User: The target is a STAS/SEC14 domain-containing protein from Xanthocytophaga.

Target sequence: MKTSKATSYGNMKLKFDTDNIVVYYDKVNQWLFVSCANQLTFIEARKGFGECLEFIEQNHCSRLIIDSYAIKYSPLLPEINRWLVNEWLPTANEQGLRYIAQLTPPEQEWRLFNANNSLVIPPTVQIELFTSLVNAVKWLYIQE

Starting minibinder: MMSRRRRRQIRAQLRRHIEEAREIVESGDPGQRLSADVLRYFAREAAEFGVELPEEVREALARAEA

In silico complex, binder last:
């Protein structure tokens, strides 16, 4: 019998890939990483985040990083934001997601996970905004 | 397998984030010192996507693991 090494740097499992969104699982850190870019479409968001839901349920994944540094604003973003907060997030939370590190450039005022009077984040999930991947990773490491 | 286009884009994003880590290490600010875990994260990500890890970050990781 031949076994893999006990630790394997950089092992990741690609879950979904289009022109504007990539979803992969970081096997070493046991968290999902979503990279969004350009004018993300609603169909791409629904499929990519849908893959996240399946993975969260199957693997009890509690942590996720969303890198939206390369996203460009479009009129679709408010619609995606509404769907993520109202539909996707409650389901992901029920399946075990607890921590989301949302990475955005400092100048960006819009976000994929944005709450307001009509869009309420479930209290059992923590979504923190970062302009620094360094700080996002620091934050996730202490959420044991 | 990730497409070549998306891999190039992710590599560009990762270089930007690693440069931030390099700047923090270079600053020498004890209040911003990066732990071995964080430095190791960037080393692993750099290796996975074929991005060069700056010498300053490599040296900081070696010191943190010593």
């Amino acid at each position: 019998m031949k076994t893999s090494k006990a630790t394997s740097y950089g092992n990741m499992k690609l879950k979904f890939d289009t022109d504007n969104i990539v979803v992969y699982y970081d096997k070493v850190n046991q968290w999902l990483f979503v990279s969004c870019a350009n004018q993300l479409t609603f169909i791409e968001a629904r499929k990519g985040f849908g893959e996240c839901l399946e993975f969260i349920e199957q693997n009890h994944c509690s942590r996720l990083i969303i890198d939206s540094y390369a996203i460009k604003y479009s009129p679709l973003l408010p619609e995606i934001n509404r769907w993520l907060v109202n539909e996707w997030l409650p389901t992901a939370n029920e399946q075990g997601l607890r921590y989301i590190a949302q990475l955005t450039p400092p100048e960006q005022e819009w976000r994929l996970f944005n709450a307001n009077n009509s869009l309420v984040i479930p209290p059992t999930v923590q979504i923190e905004l970062f302009t620094s991947l360094v700080n996002a990773v620091k934050w996730l490491y202490i959420q044991e | 397998m990730m497409s070549r286009r998306r891999r190039r884009q992710i590599r560009a994003q990762l270089r930007r984030h690693i440069e931030e880590a390099r700047e923090i290490v270079e600053s020498g600010d004890p209040g911003q010192r990066l732990s071995a875990d964080v430095l190791r994260y960037f080393a692993r990500e750099a290796a996975e996507f074929g991005v060069e890890l700056p010498e300053e970050v490599r040296e900081a990781l070696a010191r943190a693991e010593a």

All structures and outcomes here are computed predictions, with no binding measurements behind them.

What does F49Y do to the binder?

Advisor: F49Y is predicted to weaken binding sharply. F49, in the binder's second helix, rests against the target's M12 and Y24, whereas tyrosine only grazes Y24. The added hydroxyl may fit poorly on this greasy patch. Elsewhere, binder H17 loses its hydrogen bond to target D67, although the binder's N-terminus gains hydrogen bonds.

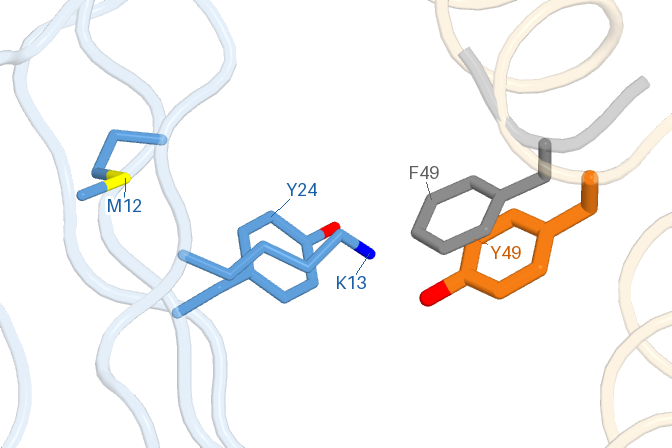
F49Y near target M12, K13 and Y24, with the old side chain in gray, the new one in orange and target residues in blue. Each close-up shows one of several predicted models, with close polar atoms joined by dashes; only those that persist from model to model count as bonds in the text.

User: What about L34W, in the loop between the binder's helices?

Advisor: With L34W, predicted binding is much weaker. Leucine only brushes the target's V134 and K138, while tryptophan lies against K138. That closer contact does not explain the loss, though the bulky ring may be hard for the loop to accommodate.

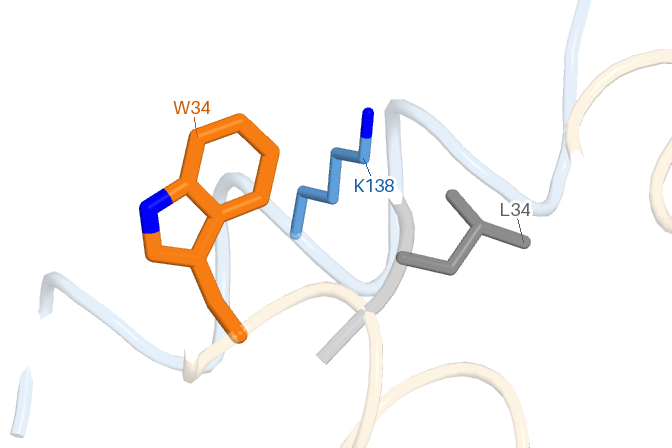
L34W beside target K138, with the old binder laid onto the new pose.

User: How does E20K/Y41H/F42L fare?

Advisor: E20K/Y41H/F42L is predicted to weaken binding greatly, and the binder can no longer be placed reliably. In the starting design, E20 hydrogen-bonds to target S132, Y41 nestles among target W31, L133, V137 and Y141, and F42 covers target L133 and V134. Shrinking two aromatic residues on this hydrophobic surface is a plausible cause, but the charge reversal at 20 could also contribute.

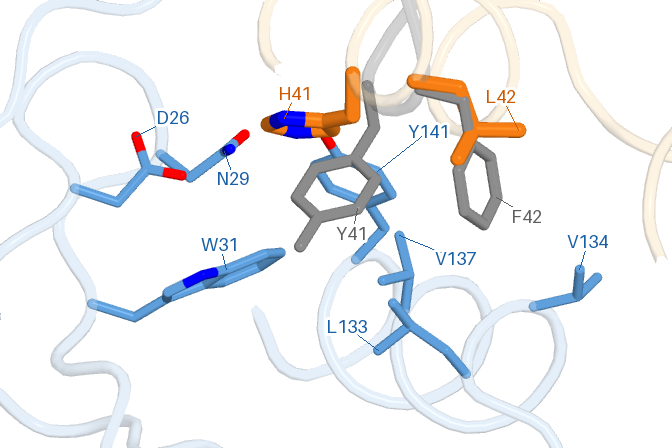
Y41H and F42L laid onto the earlier design's pose, near target W31, L133, V134, V137 and Y141.

User: And F49L?

Advisor: F49L is predicted to weaken binding, though less than F49Y. Leucine keeps no lasting contact with the target, so the packing against M12 and Y24 is gone. Together, the two substitutions suggest that this spot suits a ring with phenylalanine's reach and no polar tip.

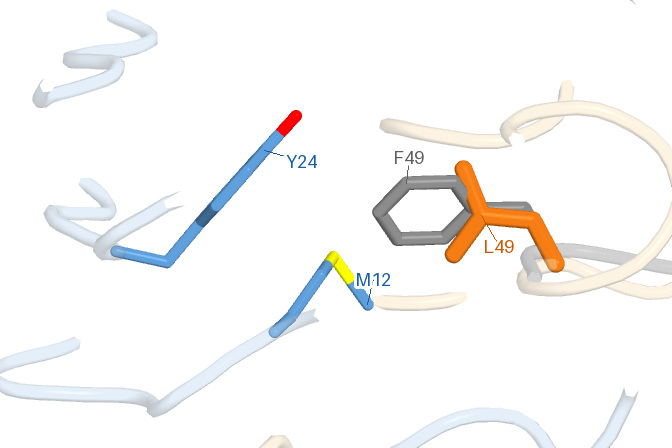
F49L with target M12 and Y24.

User: What happens with R16M/H17G/Y41M?

Advisor: Predicted binding weakens with R16M/H17G/Y41M. In the first helix, M16 settles against target Y69, which arginine hardly reached. However, glycine gives up H17's hydrogen bond to target D67 and its packing with Y69 and L133, and it is a poor helix former. M41 keeps target V137 and Y141 but loses W31 and L133. These losses probably outweigh the gain, although the three effects cannot be separated here.

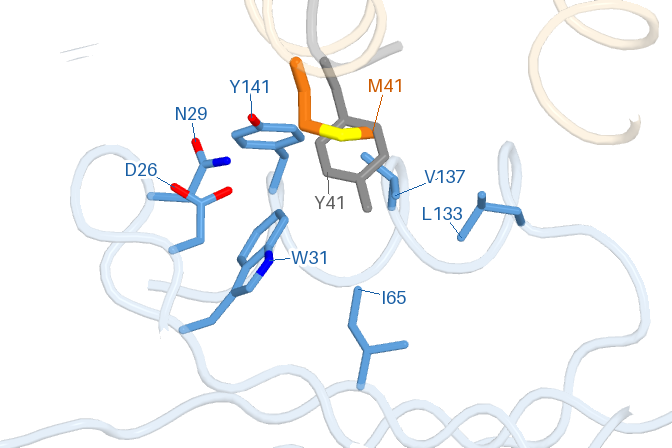
Y41M among target W31, L133, V137 and Y141.

User: What does the loop substitution Q32W do?

Advisor: Q32W is predicted to weaken binding by a wide margin. Glutamine skims target K138 and tryptophan skims N135, so neither contributes much directly. Binder A47 also gains a contact with target Y9. The contacts offer no clear reason for so large a drop.

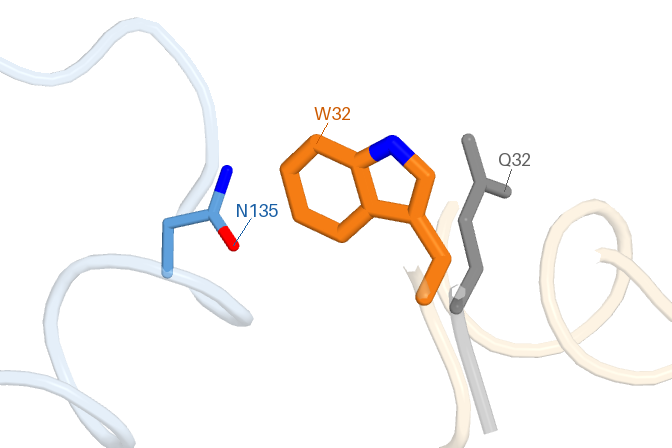
Q32W near target N135.

User: And I10Y/Q32I/E45Q?

Advisor: For I10Y/Q32I/E45Q, the prediction is far weaker binding. Binder I10 sits on target V22 and S35, and the larger tyrosine trades V22 for F33. I32 has no stable contact. Q45 removes a negative charge near target D26, but it loses E45's hydrogen bond to target Y24 and only grazes M12 and F33. No single substitution can be assigned the loss.

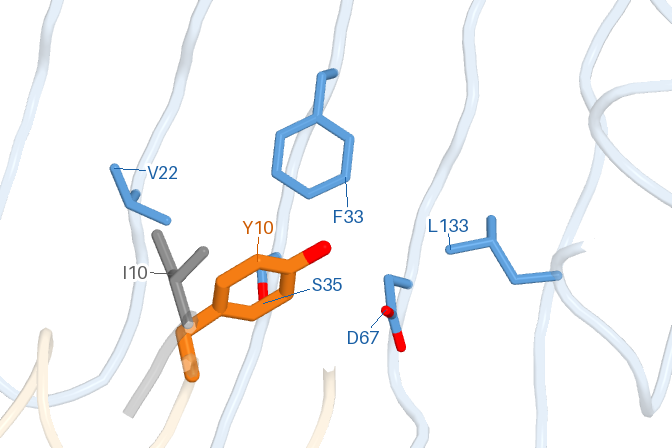
I10Y with target V22, F33, S35, D67 and L133.

User: What about D37I, early in the second helix?

Advisor: D37I is predicted to weaken binding substantially. Both side chains lie against target Y141, so added hydrophobicity brings no new partner, and the distant salt bridge between binder R5 and target D19 disappears. Aspartate often stabilizes the start of a helix, which isoleucine may fail to do, but the local contacts leave the result unexplained.

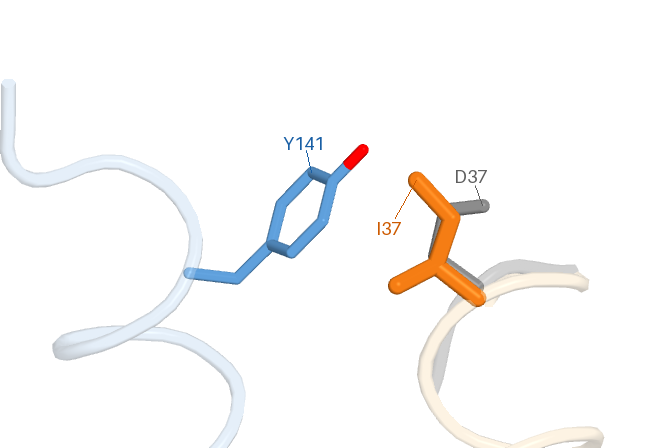
D37I beside target Y141.

User: How does H17L/R44L/E48V come out?

Advisor: H17L/R44L/E48V is expected to weaken binding severely, leaving no dependable placement on the target. It removes the side chains that hydrogen-bond to target D67 (H17) and Y141 (R44), and it alters the residues touching target Y69, L133, V28 and M12. Aliphatic replacements cannot make those bonds, which may matter, but the individual effects are unknown.

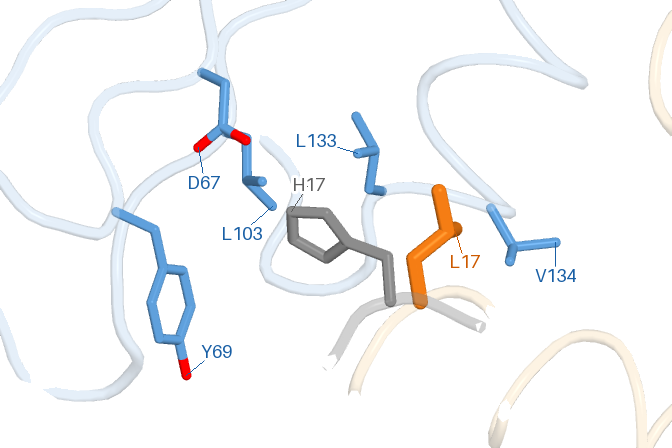
H17L with target D67, Y69, L103, L133 and V134.

User: What does A21S do?

Advisor: A21S is predicted to weaken binding a great deal. Alanine and serine both make only glancing contact with target V134, so the interface does not account for it. Serine is more polar and less helix-friendly, and it may unsettle the binder's first helix.

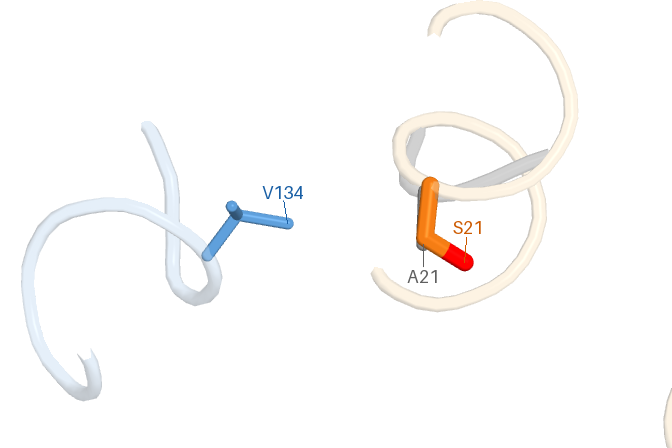
A21S near target V134.

User: What about reversing a charge with E45K?

Advisor: Predicted binding is weaker with E45K. Lysine keeps the hydrogen bond to target Y24 and removes the like-charge pairing with D26, but it forms no salt bridge there. Elsewhere, binder H17 loses its bond to target D67 and binder M2 leaves target L14, while binder D37 gains a backbone bond to target Y141. Relieving the repulsion is apparently not enough.

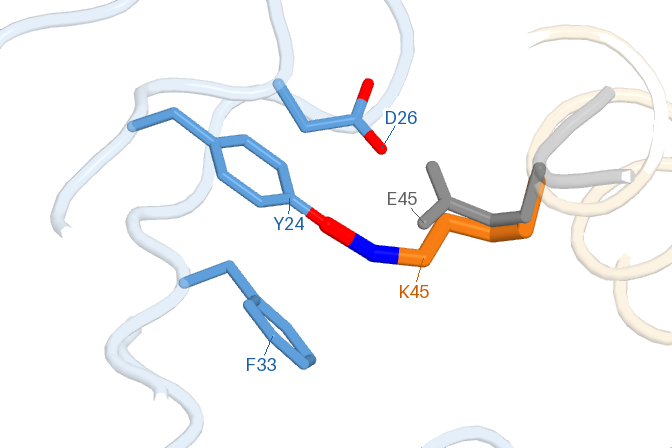
E45K with target Y24, D26 and F33.

User: And I24M/Q32E/R40H?

Advisor: I24M/Q32E/R40H is predicted to leave binding about the same. Methionine preserves isoleucine's contact with target V134, and neither E32 nor H40 engages the target consistently. Binder Q9 gains a hydrogen bond to target N38, with no evident net benefit. The starting sequence remains the best design so far.

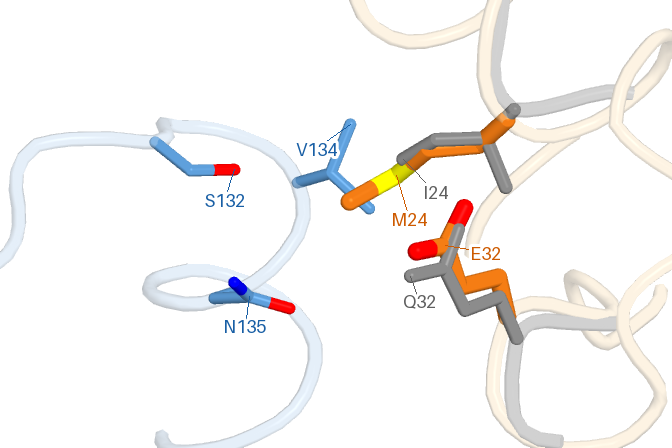
I24M and Q32E near target S132, V134 and N135.

User: What does R16M do by itself?

Advisor: R16M alone is predicted to strengthen binding, and it becomes the best design so far. Methionine lies against target Y69, where arginine made only passing contact, and its flexible, nonpolar chain probably suits the aromatic ring. Binder Q9 and Q13 also gain hydrogen bonds to target N38 and D67. This suggests that the earlier loss with R16M/H17G/Y41M comes from H17G, Y41M or both.

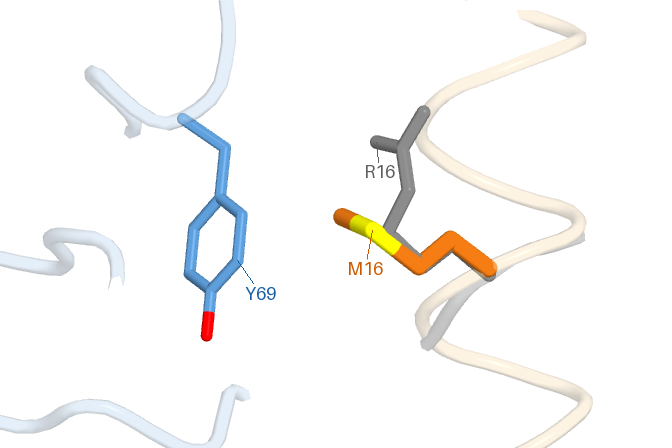
R16M beside target Y69.

User: With M16 in place, what about H17F?

Advisor: H17F is predicted to strengthen binding further and is carried forward. Phenylalanine gives up the hydrogen bond to target D67, keeps the contacts with Y69, L103 and L133, and adds S132. A larger, nonpolar ring seems to suit this mostly hydrophobic site, and binder Q13 already offers D67 a partner. Glycine and leucine, both tried only in combinations, lack such a ring.

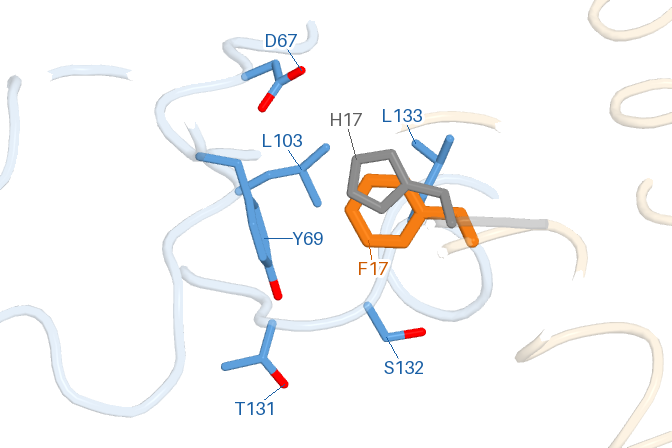
H17F among target D67, Y69, L103, S132 and L133.

User: What happens on adding E20H/E45Q/E48N?

Advisor: Adding E20H/E45Q/E48N is predicted to strengthen binding, making this the best design so far. H20 keeps the hydrogen bond to target S132 and the contact with V134, and it now also leans on S132. Q45 gives up the bond to target Y24, sheds the charge near D26 and rests against M12. Where E48 bonded to the backbone of target N11, N48 bonds to N11 and the backbone of Y9, while touching both Y9 and M12.

Neutral polar side chains appear to fit these sites well, but the credit belongs to the group, especially as E45Q also appears in an earlier design with much weaker predicted binding.

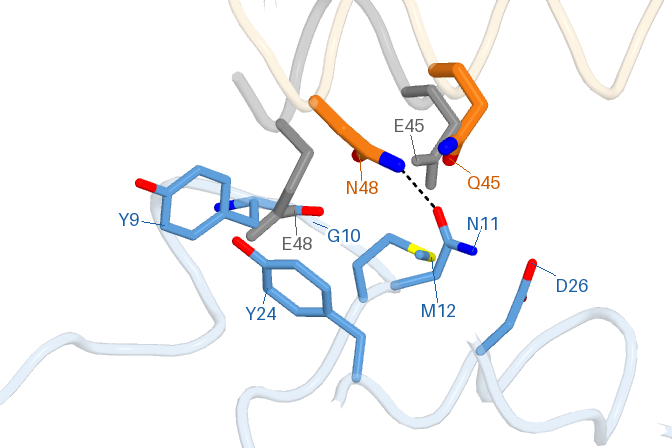
E48N and E45Q with target Y9, N11, M12, Y24 and D26.

User: What does Y41A do to that design?

Advisor: Y41A is predicted to weaken binding drastically, and no reliable bound arrangement remains. A methyl group cannot span target W31, L133, V137 and Y141 as tyrosine does. Because this substitution comes alone, it points to Y41 as an anchor.

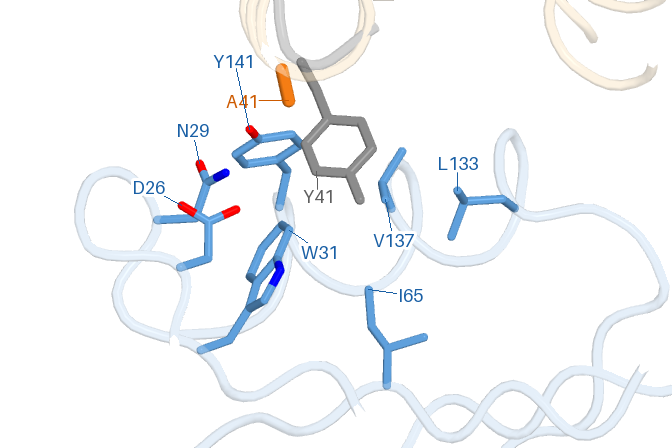
Y41A laid onto the earlier design's pose, with target W31, L133, V137 and Y141.

User: And Y41L?

Advisor: Y41L is also predicted to weaken binding greatly, again leaving the binder's placement uncertain. Leucine is hydrophobic but shorter than tyrosine and branched. The site around target W31 and Y141 probably needs the length and flat face of the ring.

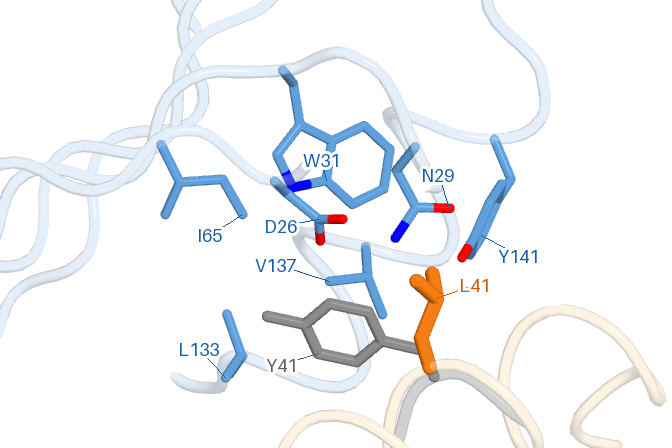
Y41L laid onto the earlier design's pose, with target W31, L133, V137 and Y141.

User: How about R6T/Y41Q/F42Y?

Advisor: R6T/Y41Q/F42Y is predicted to weaken binding heavily, and the binder docks differently. R6 had hydrogen-bonded to target S35 and the backbone of D19, whereas T6 lands against K138. Q41 leaves the hydrophobic site for target Y69, and Y42 exchanges target L133 and V134 for a hydrogen bond to D67. Losing Y41 could suffice, given the single substitutions there, so the cost of the other two is unclear.

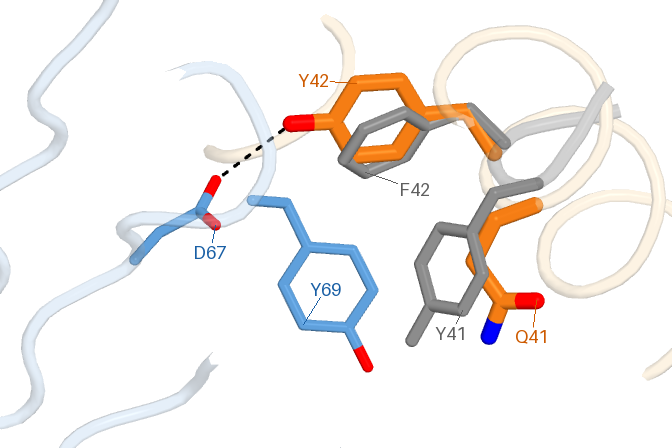
Y41Q and F42Y near target D67 and Y69, with the old binder laid onto the new pose.

User: Which design is best overall?

Advisor: It is the one carrying R16M/H17F/E20H/E45Q/E48N. It is predicted to bind far more strongly than the starting design, with a confidently modelled interface.

Final minibinder: MMSRRRRRQIRAQLRMFIEHAREIVESGDPGQRLSADVLRYFARQAANFGVELPEEVREALARAEA

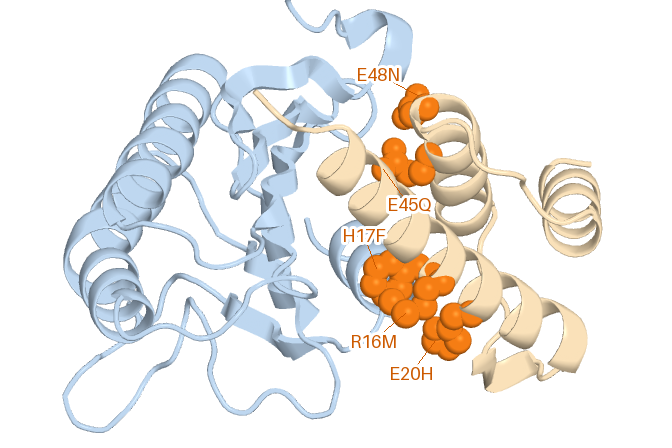
The whole final complex, with the target in pale blue, the binder in pale orange and the side chains that differ from the start as orange spheres.

User: What does this target want from a binder?

Advisor: The predictions favor aromatic side chains on its hydrophobic patches. Binder Y41 spans target W31, L133, V137 and Y141, with V38 and F42 covering the adjoining surface. Binder F49 meets target Y9 and Y24 in the final design, and phenylalanine is preferred there to tyrosine or leucine. In the first helix, the predictions favor methionine at 16 and phenylalanine at 17, both against target Y69.

Around this core, they favor polar side chains that can both pack and hydrogen-bond. Binder H20 meets target S132, N48 meets Y9 and N11, and neutral Q45 sits beside M12, although these three are supported only as a set. Binder R6 and Q13 supply hydrogen bonds to target D19, S35 and D67, but neither is tested alone.

The predictions argue against smaller residues at 41, lysine at 45 and tryptophan in the loop at 32 or 34. They also favor keeping A21 and D37, whose replacement is costly even though their contacts with the target hardly change.